The target is the S1 motif domain of Arabidopsis thaliana protein PIGMENT DEFECTIVE 338, chloroplastic.

Target sequence: GTLLEGTVVKILPYGAQVKLGDSSRSGLLHISNITRRRIGSVSDVLQVDESVKVLVVKSLFPDKISLSIA

Starting antibody Fv, with VH and VL each numbered sequentially: VH: EVQLVQSGAEVKKPGASVKVSCKASGYSLTDYRMHWVRQAPGQGLEWIGGINLLFDSIKYRQKFQGRVTMTADTSTSTVYMELSSLRSEDTAVYYCARDSRPNHDSGTQKREEVWGQGTLVTVSS VL: DVQVTQSPSSLSASVGDRVTITCRSSQSLLDADGKNMLSWYLHKPGKAPQLLIYEASNRASGVPDRFSGSGSGTDFTLTISSLQPEDFATYYCMQPYTAPNTFGQGTKVEIK

Predicted starting complex, target first:
Amino acid sequence: GTLLEGTVVKILPYGAQVKLGDSSRSGLLHISNITRRRIGSVSDVLQVDESVKVLVVKSLFPDKISLSIA
Amino acid sequence: EVQLVQSGAEVKKPGASVKVSCKASGYSLTDYRMHWVRQAPGQGLEWIGGINLLFDSIKYRQKFQGRVTMTADTSTSTVYMELSSLRSEDTAVYYCARDSRPNHDSGTQKREEVWGQGTLVTVSS
Amino acid sequence: DVQVTQSPSSLSASVGDRVTITCRSSQSLLDADGKNMLSWYLHKPGKAPQLLIYEASNRASGVPDRFSGSGSGTDFTLTISSLQPEDFATYYCMQPYTAPNTFGQGTKVEIK
């Protein structure tokens, strides 16, 4: 889909919670959707309050918004 | 060998703009964040902003929001920082710095942070 | 923004002295992976800043053993166990936990 602007709200061991636009909606940017290379720690590559451009991707869970980088 | 080489010193009048370049060699710009930091005479270190090309992420310190633009040209491996509406308080040495943290697991290497040589920007009437 | 504040602002010391500098953060710098996201830098006039310590206690590449970092959460310490002539400089803590990154005001270590 279309690139969306998001803000990192929380760093998790398996990814980051990202707030989408100015809305209350958020999604998960899972570590596997960041790069095919191994990442040692999510906090090495993402930072709280960082702006990121993400894509909404198909979620394995119907009630969850899943995100990826472009 | 990883190196960051910055453009030369600049003298500007108040109200003008300056664009400082930072040419990277020895690594890919998408593998590490790039930061810009300045030090005005008699002052401490001040973070200006950073760019992470992996996420197309740019963040500026609030006091610079609206006056600073950071860009990158991956074909020339160069990052730029442009500061507009210059004031005498913007007189400083400006540094680019590669974050010590790679965007991927680099194995067992100890972290190293790489800095450019600095660019003196003087704003005087 | 997260504020980090150093103490003292300056100190005088002799070669061989043990030097301790503290840094306090306005909020916890402990991340979800258990890392304390606090760095220490050395800066001399005319030279680029040098990373000494990352994640509160890890020495960066090429940094001598006399430099050590400790602390967690909001309170952090840089220790120089035996001050050398090349260690007279200004030291900064910096937090890279949340954007924007912020530096402390600096601690100038001067020869007595």

All structures, and all judgments of whether an edit strengthens, weakens or preserves binding, are computed rather than measured.

## Variant 1

VH Leu54Trp + VH His104Tyr enlarges two loop residues. The CDR-H2 leucine rests against target Ile69, while the CDR-H3 histidine lies along target Arg37 and hydrogen-bonds to it. The model estimates that the pair leaves binding about unchanged, so the starting design remains the running best. The tryptophan meets target Thr35 instead, and the tyrosine touches Arg37 without the hydrogen bond. The added bulk seems merely to exchange contacts.

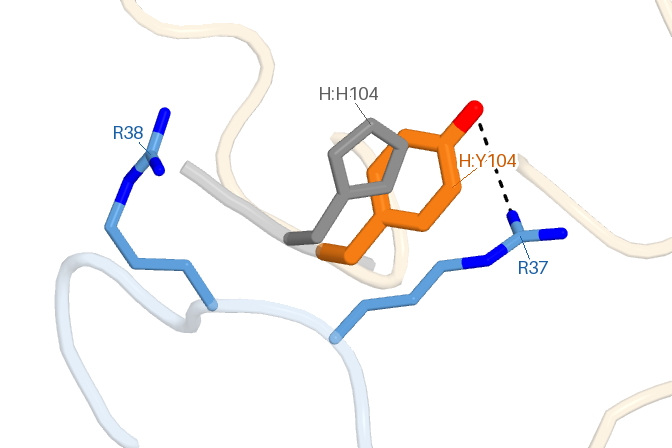
VH His104Tyr beside target Arg37 and Arg38, with the old side chain gray, the new one orange and target residues blue. Only one of the repeated predictions is pictured each time, with dashes for its possible hydrogen bonds; the discussion ignores those that don't recur across predictions.

## Variant 2

VH Arg33Leu + VH Arg101Tyr replaces two positive charges. VH Arg33, in CDR-H1, forms a salt bridge with target Glu50 and hydrogen-bonds to the target Val45 backbone. VH Arg101, in CDR-H3, bonds to the target Ser43 backbone and touches target Asp44. In the prediction, the pair seems to hurt binding severely, and it is dropped. The complex cannot be modelled reliably, so the new contacts are unknown. Losing charge and hydrogen-bond donors opposite an acidic surface is a plausible cause, though neither edit is isolated.

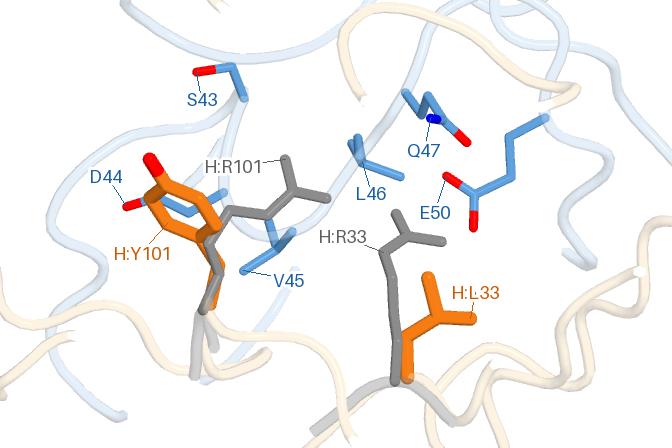
VH Arg33Leu + VH Arg101Tyr laid onto the earlier design's pose, near target Ser43, Asp44, Val45 and Glu50.

## Variant 3

VL Ala32Glu puts an acid in CDR-L1, where alanine touches target Leu12. Once it is introduced, the antibody is predicted to bind neither more tightly nor more weakly, and the running best stands. The glutamate lies against target Lys10 and Ile11 without forming a salt bridge, which may explain why its charge adds little.

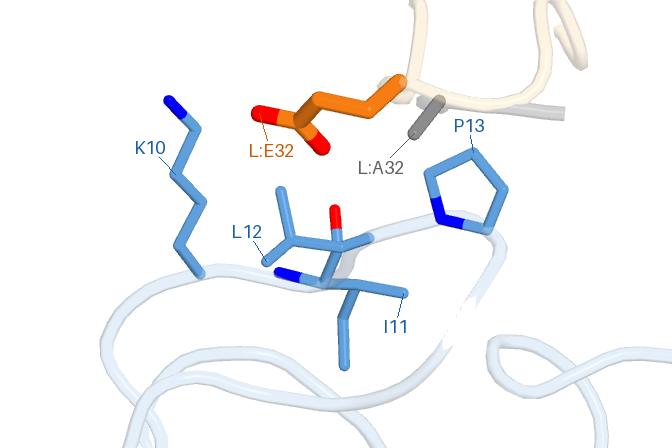
VL Ala32Glu beside target Lys10, Ile11, Leu12 and Pro13.

## Variant 4

VL Tyr97Leu removes a CDR-L3 ring that only grazes target Gln47 and Val48. The model estimates similar binding, so tyrosine stays. Leucine is equally marginal to the same residues, suggesting that neither side chain contributes much here.

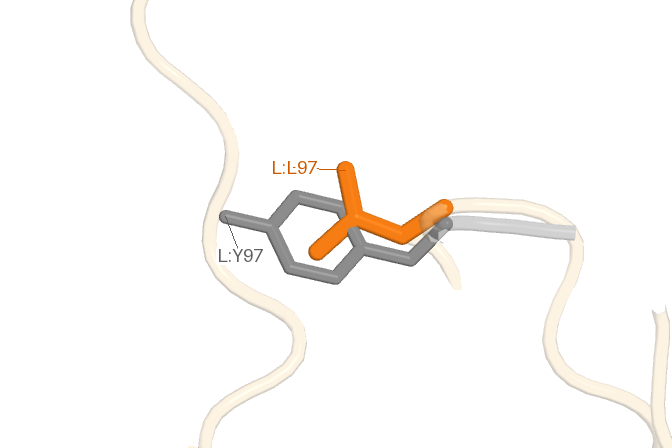
VL Tyr97Leu, with no target residue close enough to be drawn.

## Variant 5

VL Pro96Ala changes a CDR-L3 residue whose backbone hydrogen-bonds to target Gln47. The edit seems to help predicted binding, and this variant becomes the running best. Alanine makes the same bond and no contact is gained, so the contacts do not explain the improvement. Removing the proline ring may let the loop settle more comfortably.

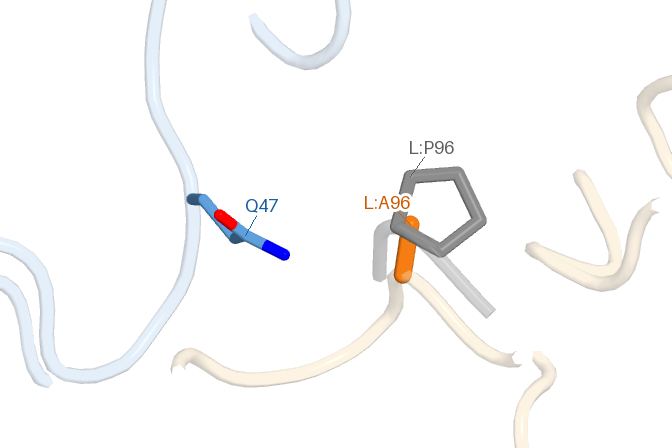
VL Pro96Ala beside target Gln47.

## Variant 6

VH His104Gln replaces a ring that, in the running best, simply leans on target Arg37. With glutamine in place, the antibody is expected to bind about as well, and histidine is retained. Glutamine keeps the contact and adds a hydrogen bond to Arg37, while VH Ser57 loses one to target Glu50. The two changes may offset each other.

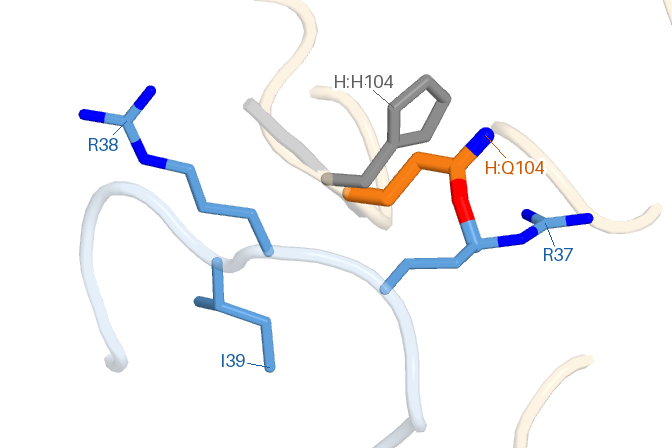
VH His104Gln beside target Arg37, Arg38 and Ile39.

## Variant 7

VH Phe55Leu alters a CDR-H2 residue nestled among target Ile34, Val45, Leu46, Val52 and Ile69, with its backbone bonded to that of target Lys53. The model estimates that the edit boosts binding, and it joins VL Ala96 in the running best.

Leucine gives up Ile34 and the backbone bond but keeps the other hydrophobic partners. Nearby, VH Asp56 gains a salt bridge to target Lys53, and VH Leu54 and VH His104 reach target Thr35. A smaller nonpolar side chain probably covers this patch adequately while letting its neighbors fit better.

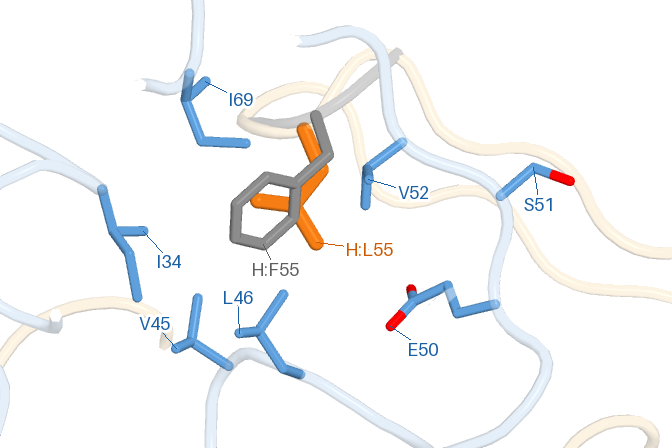
VH Phe55Leu among target Ile34, Val45, Leu46, Val52 and Ile69.

## Variant 8

VH Leu54Thr + VH Lys59Tyr changes two CDR-H2 residues: the leucine touches target Thr35, and the lysine hydrogen-bonds to the target Asp49 backbone. The pair appears to hurt computed binding and is set aside. Threonine only skims target Thr35 and Ile69, while tyrosine trades the bond for contact with target Glu50. VH Arg33 and VH Asn52 also lose bonds to the target backbone. Looser packing and lost hydrogen bonds could both contribute.

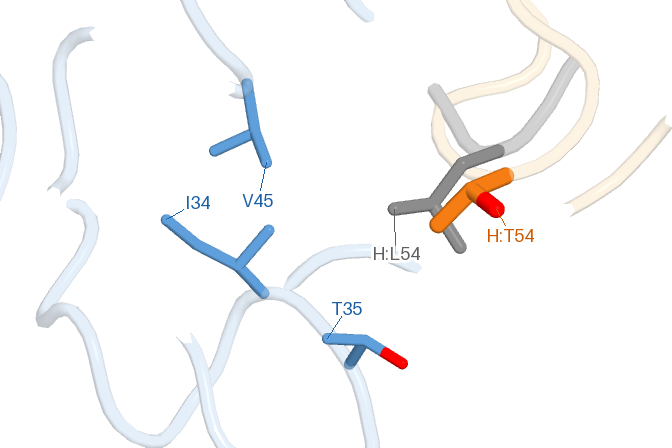
VH Leu54Thr near target Ile34, Thr35 and Val45.

## Variant 9

VH Lys59Arg + VL Asn101Val replaces the lysine bonded to the target Asp49 backbone and a CDR-L3 asparagine bonded to target Gln47. Once both are introduced, the antibody becomes a weaker predicted binder, so neither is kept. Arginine preserves the backbone bond and adds a salt bridge to Asp49, but valine scarcely reaches Gln47. Losing that polar partner may outweigh the new salt bridge, although the edits are not tested separately.

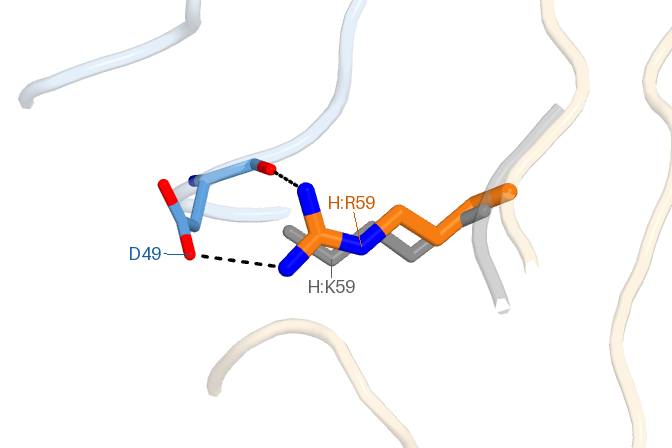
VH Lys59Arg beside target Asp49.

## Variant 10

VL Ala96Thr places a branched side chain where the backbone bonds to target Gln47. The model estimates no real change in binding, and alanine stays. The backbone bond persists. Since threonine matches alanine and alanine outperforms proline, freedom from the ring may matter more than the particular small side chain.

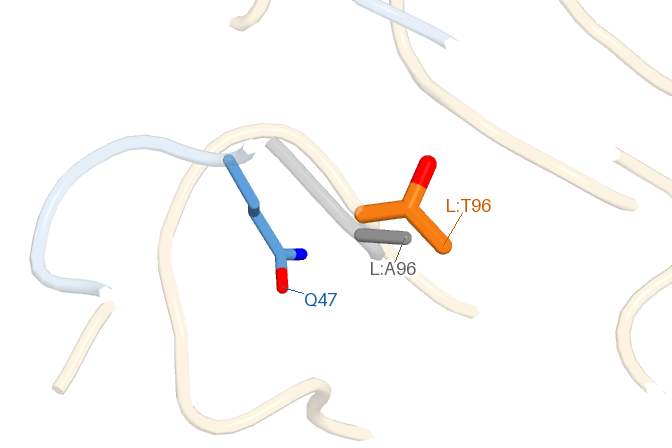
VL Ala96Thr beside target Gln47.

## Variant 11

VH Arg101Pro removes the side chain that bonds to the target Ser43 backbone and lies against target Asp44. This seems not to matter for predicted binding, and the running best is unchanged. Proline still touches Asp44, while VH Asp31 gains contacts with target Arg37 and VH Asn52 bonds to target Glu50. The arginine appears replaceable, perhaps because other residues compensate.

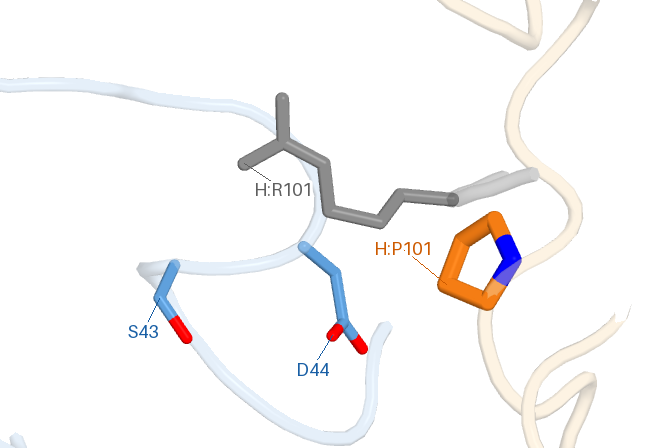
VH Arg101Pro beside target Ser43 and Asp44.

## Variant 12

VL Ala99Ser adds a hydroxyl in CDR-L3, where alanine contacts target Gln47 and Asp49 and pairs backbone to backbone with target Val48. With serine present, modelled binding is neither tighter nor weaker, so the edit is not carried forward. The Asp49 contact goes, but the Gln47 contact and the backbone pairing survive, which probably accounts for the tolerance.

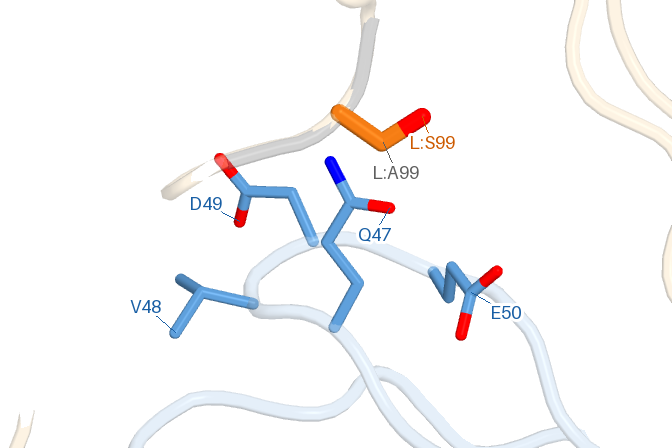
VL Ala99Ser beside target Gln47, Val48 and Asp49.

## Variant 13

VH Ser57Arg + VL Thr98Ile replaces two hydroxyl-bearing residues. The CDR-H2 serine hydrogen-bonds to target Glu50 and the target Ser51 backbone. The CDR-L3 threonine rests on target Val48, bonding to its backbone and to target Asp49. The model estimates that the pair diminishes binding, and it is discarded.

Arginine keeps the Ser51 bond and forms a salt bridge with target Glu5, but leaves Glu50 and approaches the positive target Lys53. Isoleucine touches Val48 and Asp49 without bonding to either. Repulsion, lost hydrogen bonds or both may be responsible.

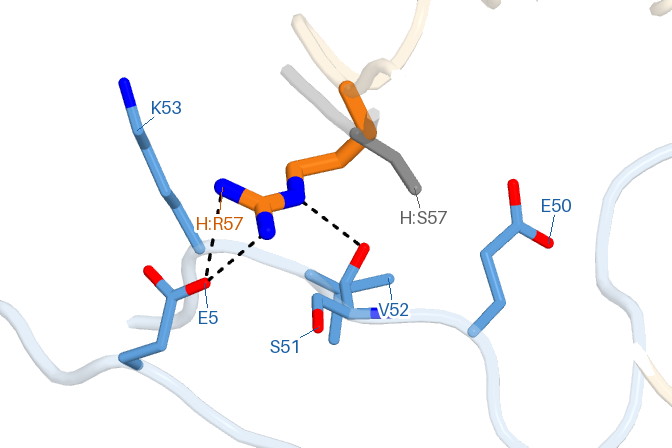
VH Ser57Arg among target Glu5, Glu50, Ser51, Val52 and Lys53.

## Variant 14

VL Ala99Glu brings a charge to the position that touches target Gln47 and Asp49 and pairs with the target Val48 backbone. It seems to make little difference to computed binding, and alanine remains. Glutamate contacts Gln47 and the like-charged target Glu50, yet the backbone pairing holds. As with serine, the main chain appears to supply the important interaction.

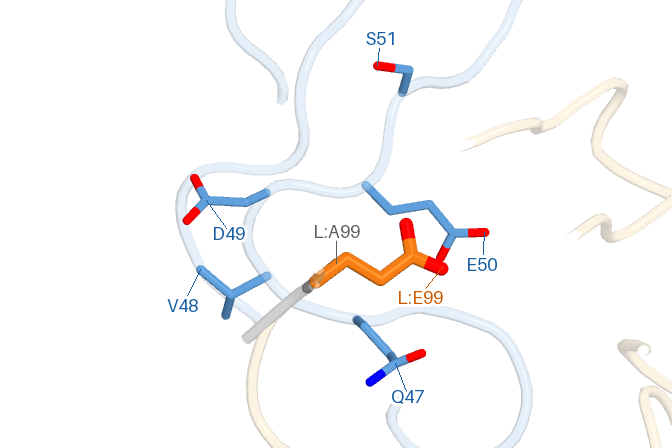
VL Ala99Glu beside target Gln47, Val48, Asp49 and Glu50.

## Variant 15

VH Arg33Lys + VH Asn52Asp makes two chemically modest edits. The arginine forms a salt bridge with target Glu50 and bonds to the backbones of target Asp44 and Val45; the CDR-H2 asparagine also bonds to the Val45 backbone. Once the pair is introduced, the antibody is predicted to bind more weakly, and the running best stands. Lysine keeps the salt bridge, but those backbone bonds disappear and aspartate sits close to Glu50. Lost donors and repulsion between acids are both likely costs, and this variant cannot separate them.

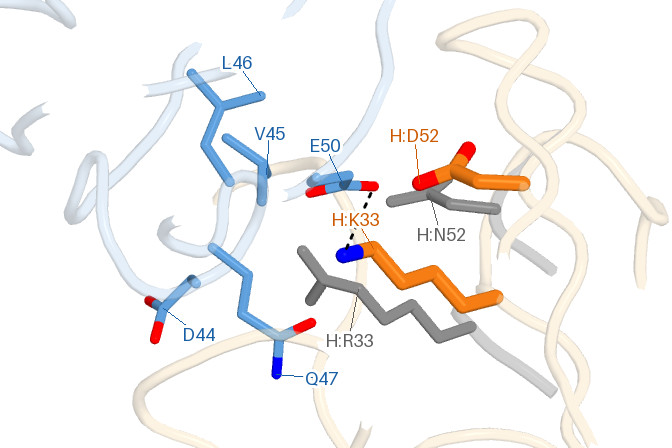
VH Arg33Lys + VH Asn52Asp near target Asp44, Val45 and Glu50.

## Variant 16

VH Asn103Phe + VL Asp31Leu makes two polar positions hydrophobic. The CDR-H3 asparagine touches target Val45, and the CDR-L1 aspartate hydrogen-bonds to target Ser43. The model estimates that the pair boosts binding, and both edits enter the running best. Phenylalanine stays against Val45, while leucine exchanges the hydrogen bond for contact with target Ile11. Burying more nonpolar surface is a reasonable explanation, though this comparison credits neither edit alone.

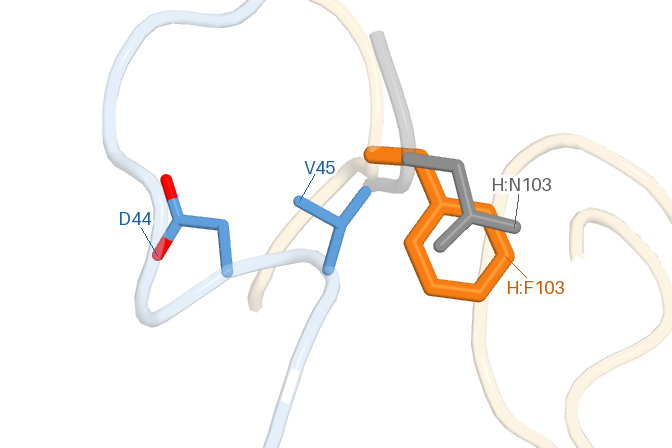
VH Asn103Phe beside target Asp44 and Val45.

## Variant 17

VH Phe103Asn + VH Thr108Asp restores asparagine where phenylalanine meets target Val45 and changes a CDR-H3 threonine with no consistent target partner. The pair seems not to matter for predicted binding, so the running best is retained. Asparagine only brushes target Ile39, Asp44 and Val45, and aspartate finds no lasting contact. This points to VL Leu31 as the main source of the preceding gain, provided VH Asp108 is not masking a loss.

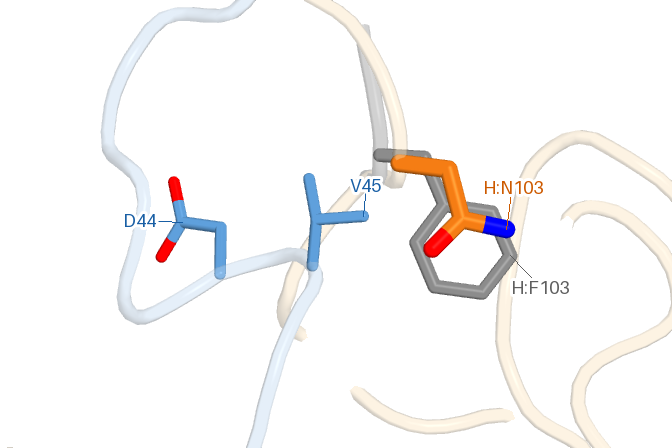
VH Phe103Asn beside target Asp44 and Val45.

## The resulting design

Variant 16 is the overall best, carrying VH Phe55Leu + VH Asn103Phe + VL Asp31Leu + VL Pro96Ala. It is predicted to bind far better than the starting design, and its interface is modelled with confidence.

Final sequence: VH: EVQLVQSGAEVKKPGASVKVSCKASGYSLTDYRMHWVRQAPGQGLEWIGGINLLLDSIKYRQKFQGRVTMTADTSTSTVYMELSSLRSEDTAVYYCARDSRPFHDSGTQKREEVWGQGTLVTVSS VL: DVQVTQSPSSLSASVGDRVTITCRSSQSLLLADGKNMLSWYLHKPGKAPQLLIYEASNRASGVPDRFSGSGSGTDFTLTISSLQPEDFATYYCMQAYTAPNTFGQGTKVEIK

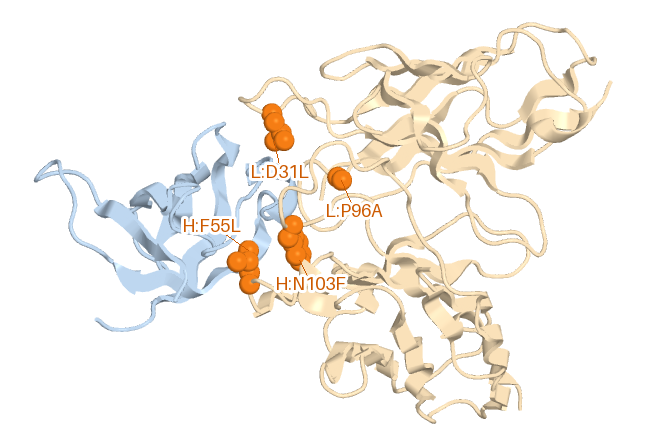
The whole final complex, with the target pale blue, the binder pale orange and side chains that differ from the start as orange spheres.

## What the target wants

The predictions favor nonpolar side chains opposite the target's hydrophobic residues. At VH position 55, facing target Leu46 and Ile69, leucine is preferred to phenylalanine. VL Leu31 against target Ile11 and VH Phe103 against target Val45 are favored together, although the phenylalanine appears dispensable.

They also favor keeping the polar network along target Val45 to Ser51. VH Arg33, Asn52 and Ser57 supply a positive charge and hydrogen bonds to target Glu50 and the nearby backbone, while VL Thr98 and Asn101 bond to the stretch from target Gln47 to Asp49. Every variant altering one of these binder residues has weaker predicted binding, though each carries two edits. VL positions 96 and 99 bond through their backbones: the first prefers alanine or threonine to proline, and the second accepts alanine, serine or glutamate.

The edits tried at VL positions 32 and 97 and VH position 104 offer no predicted gain. The predictions argue against replacing the network's hydrogen-bonding groups with hydrocarbon, and suggest caution with an acid at VH position 52, an arginine at VH position 57 or replacements for VH Lys59, even when a new salt bridge forms.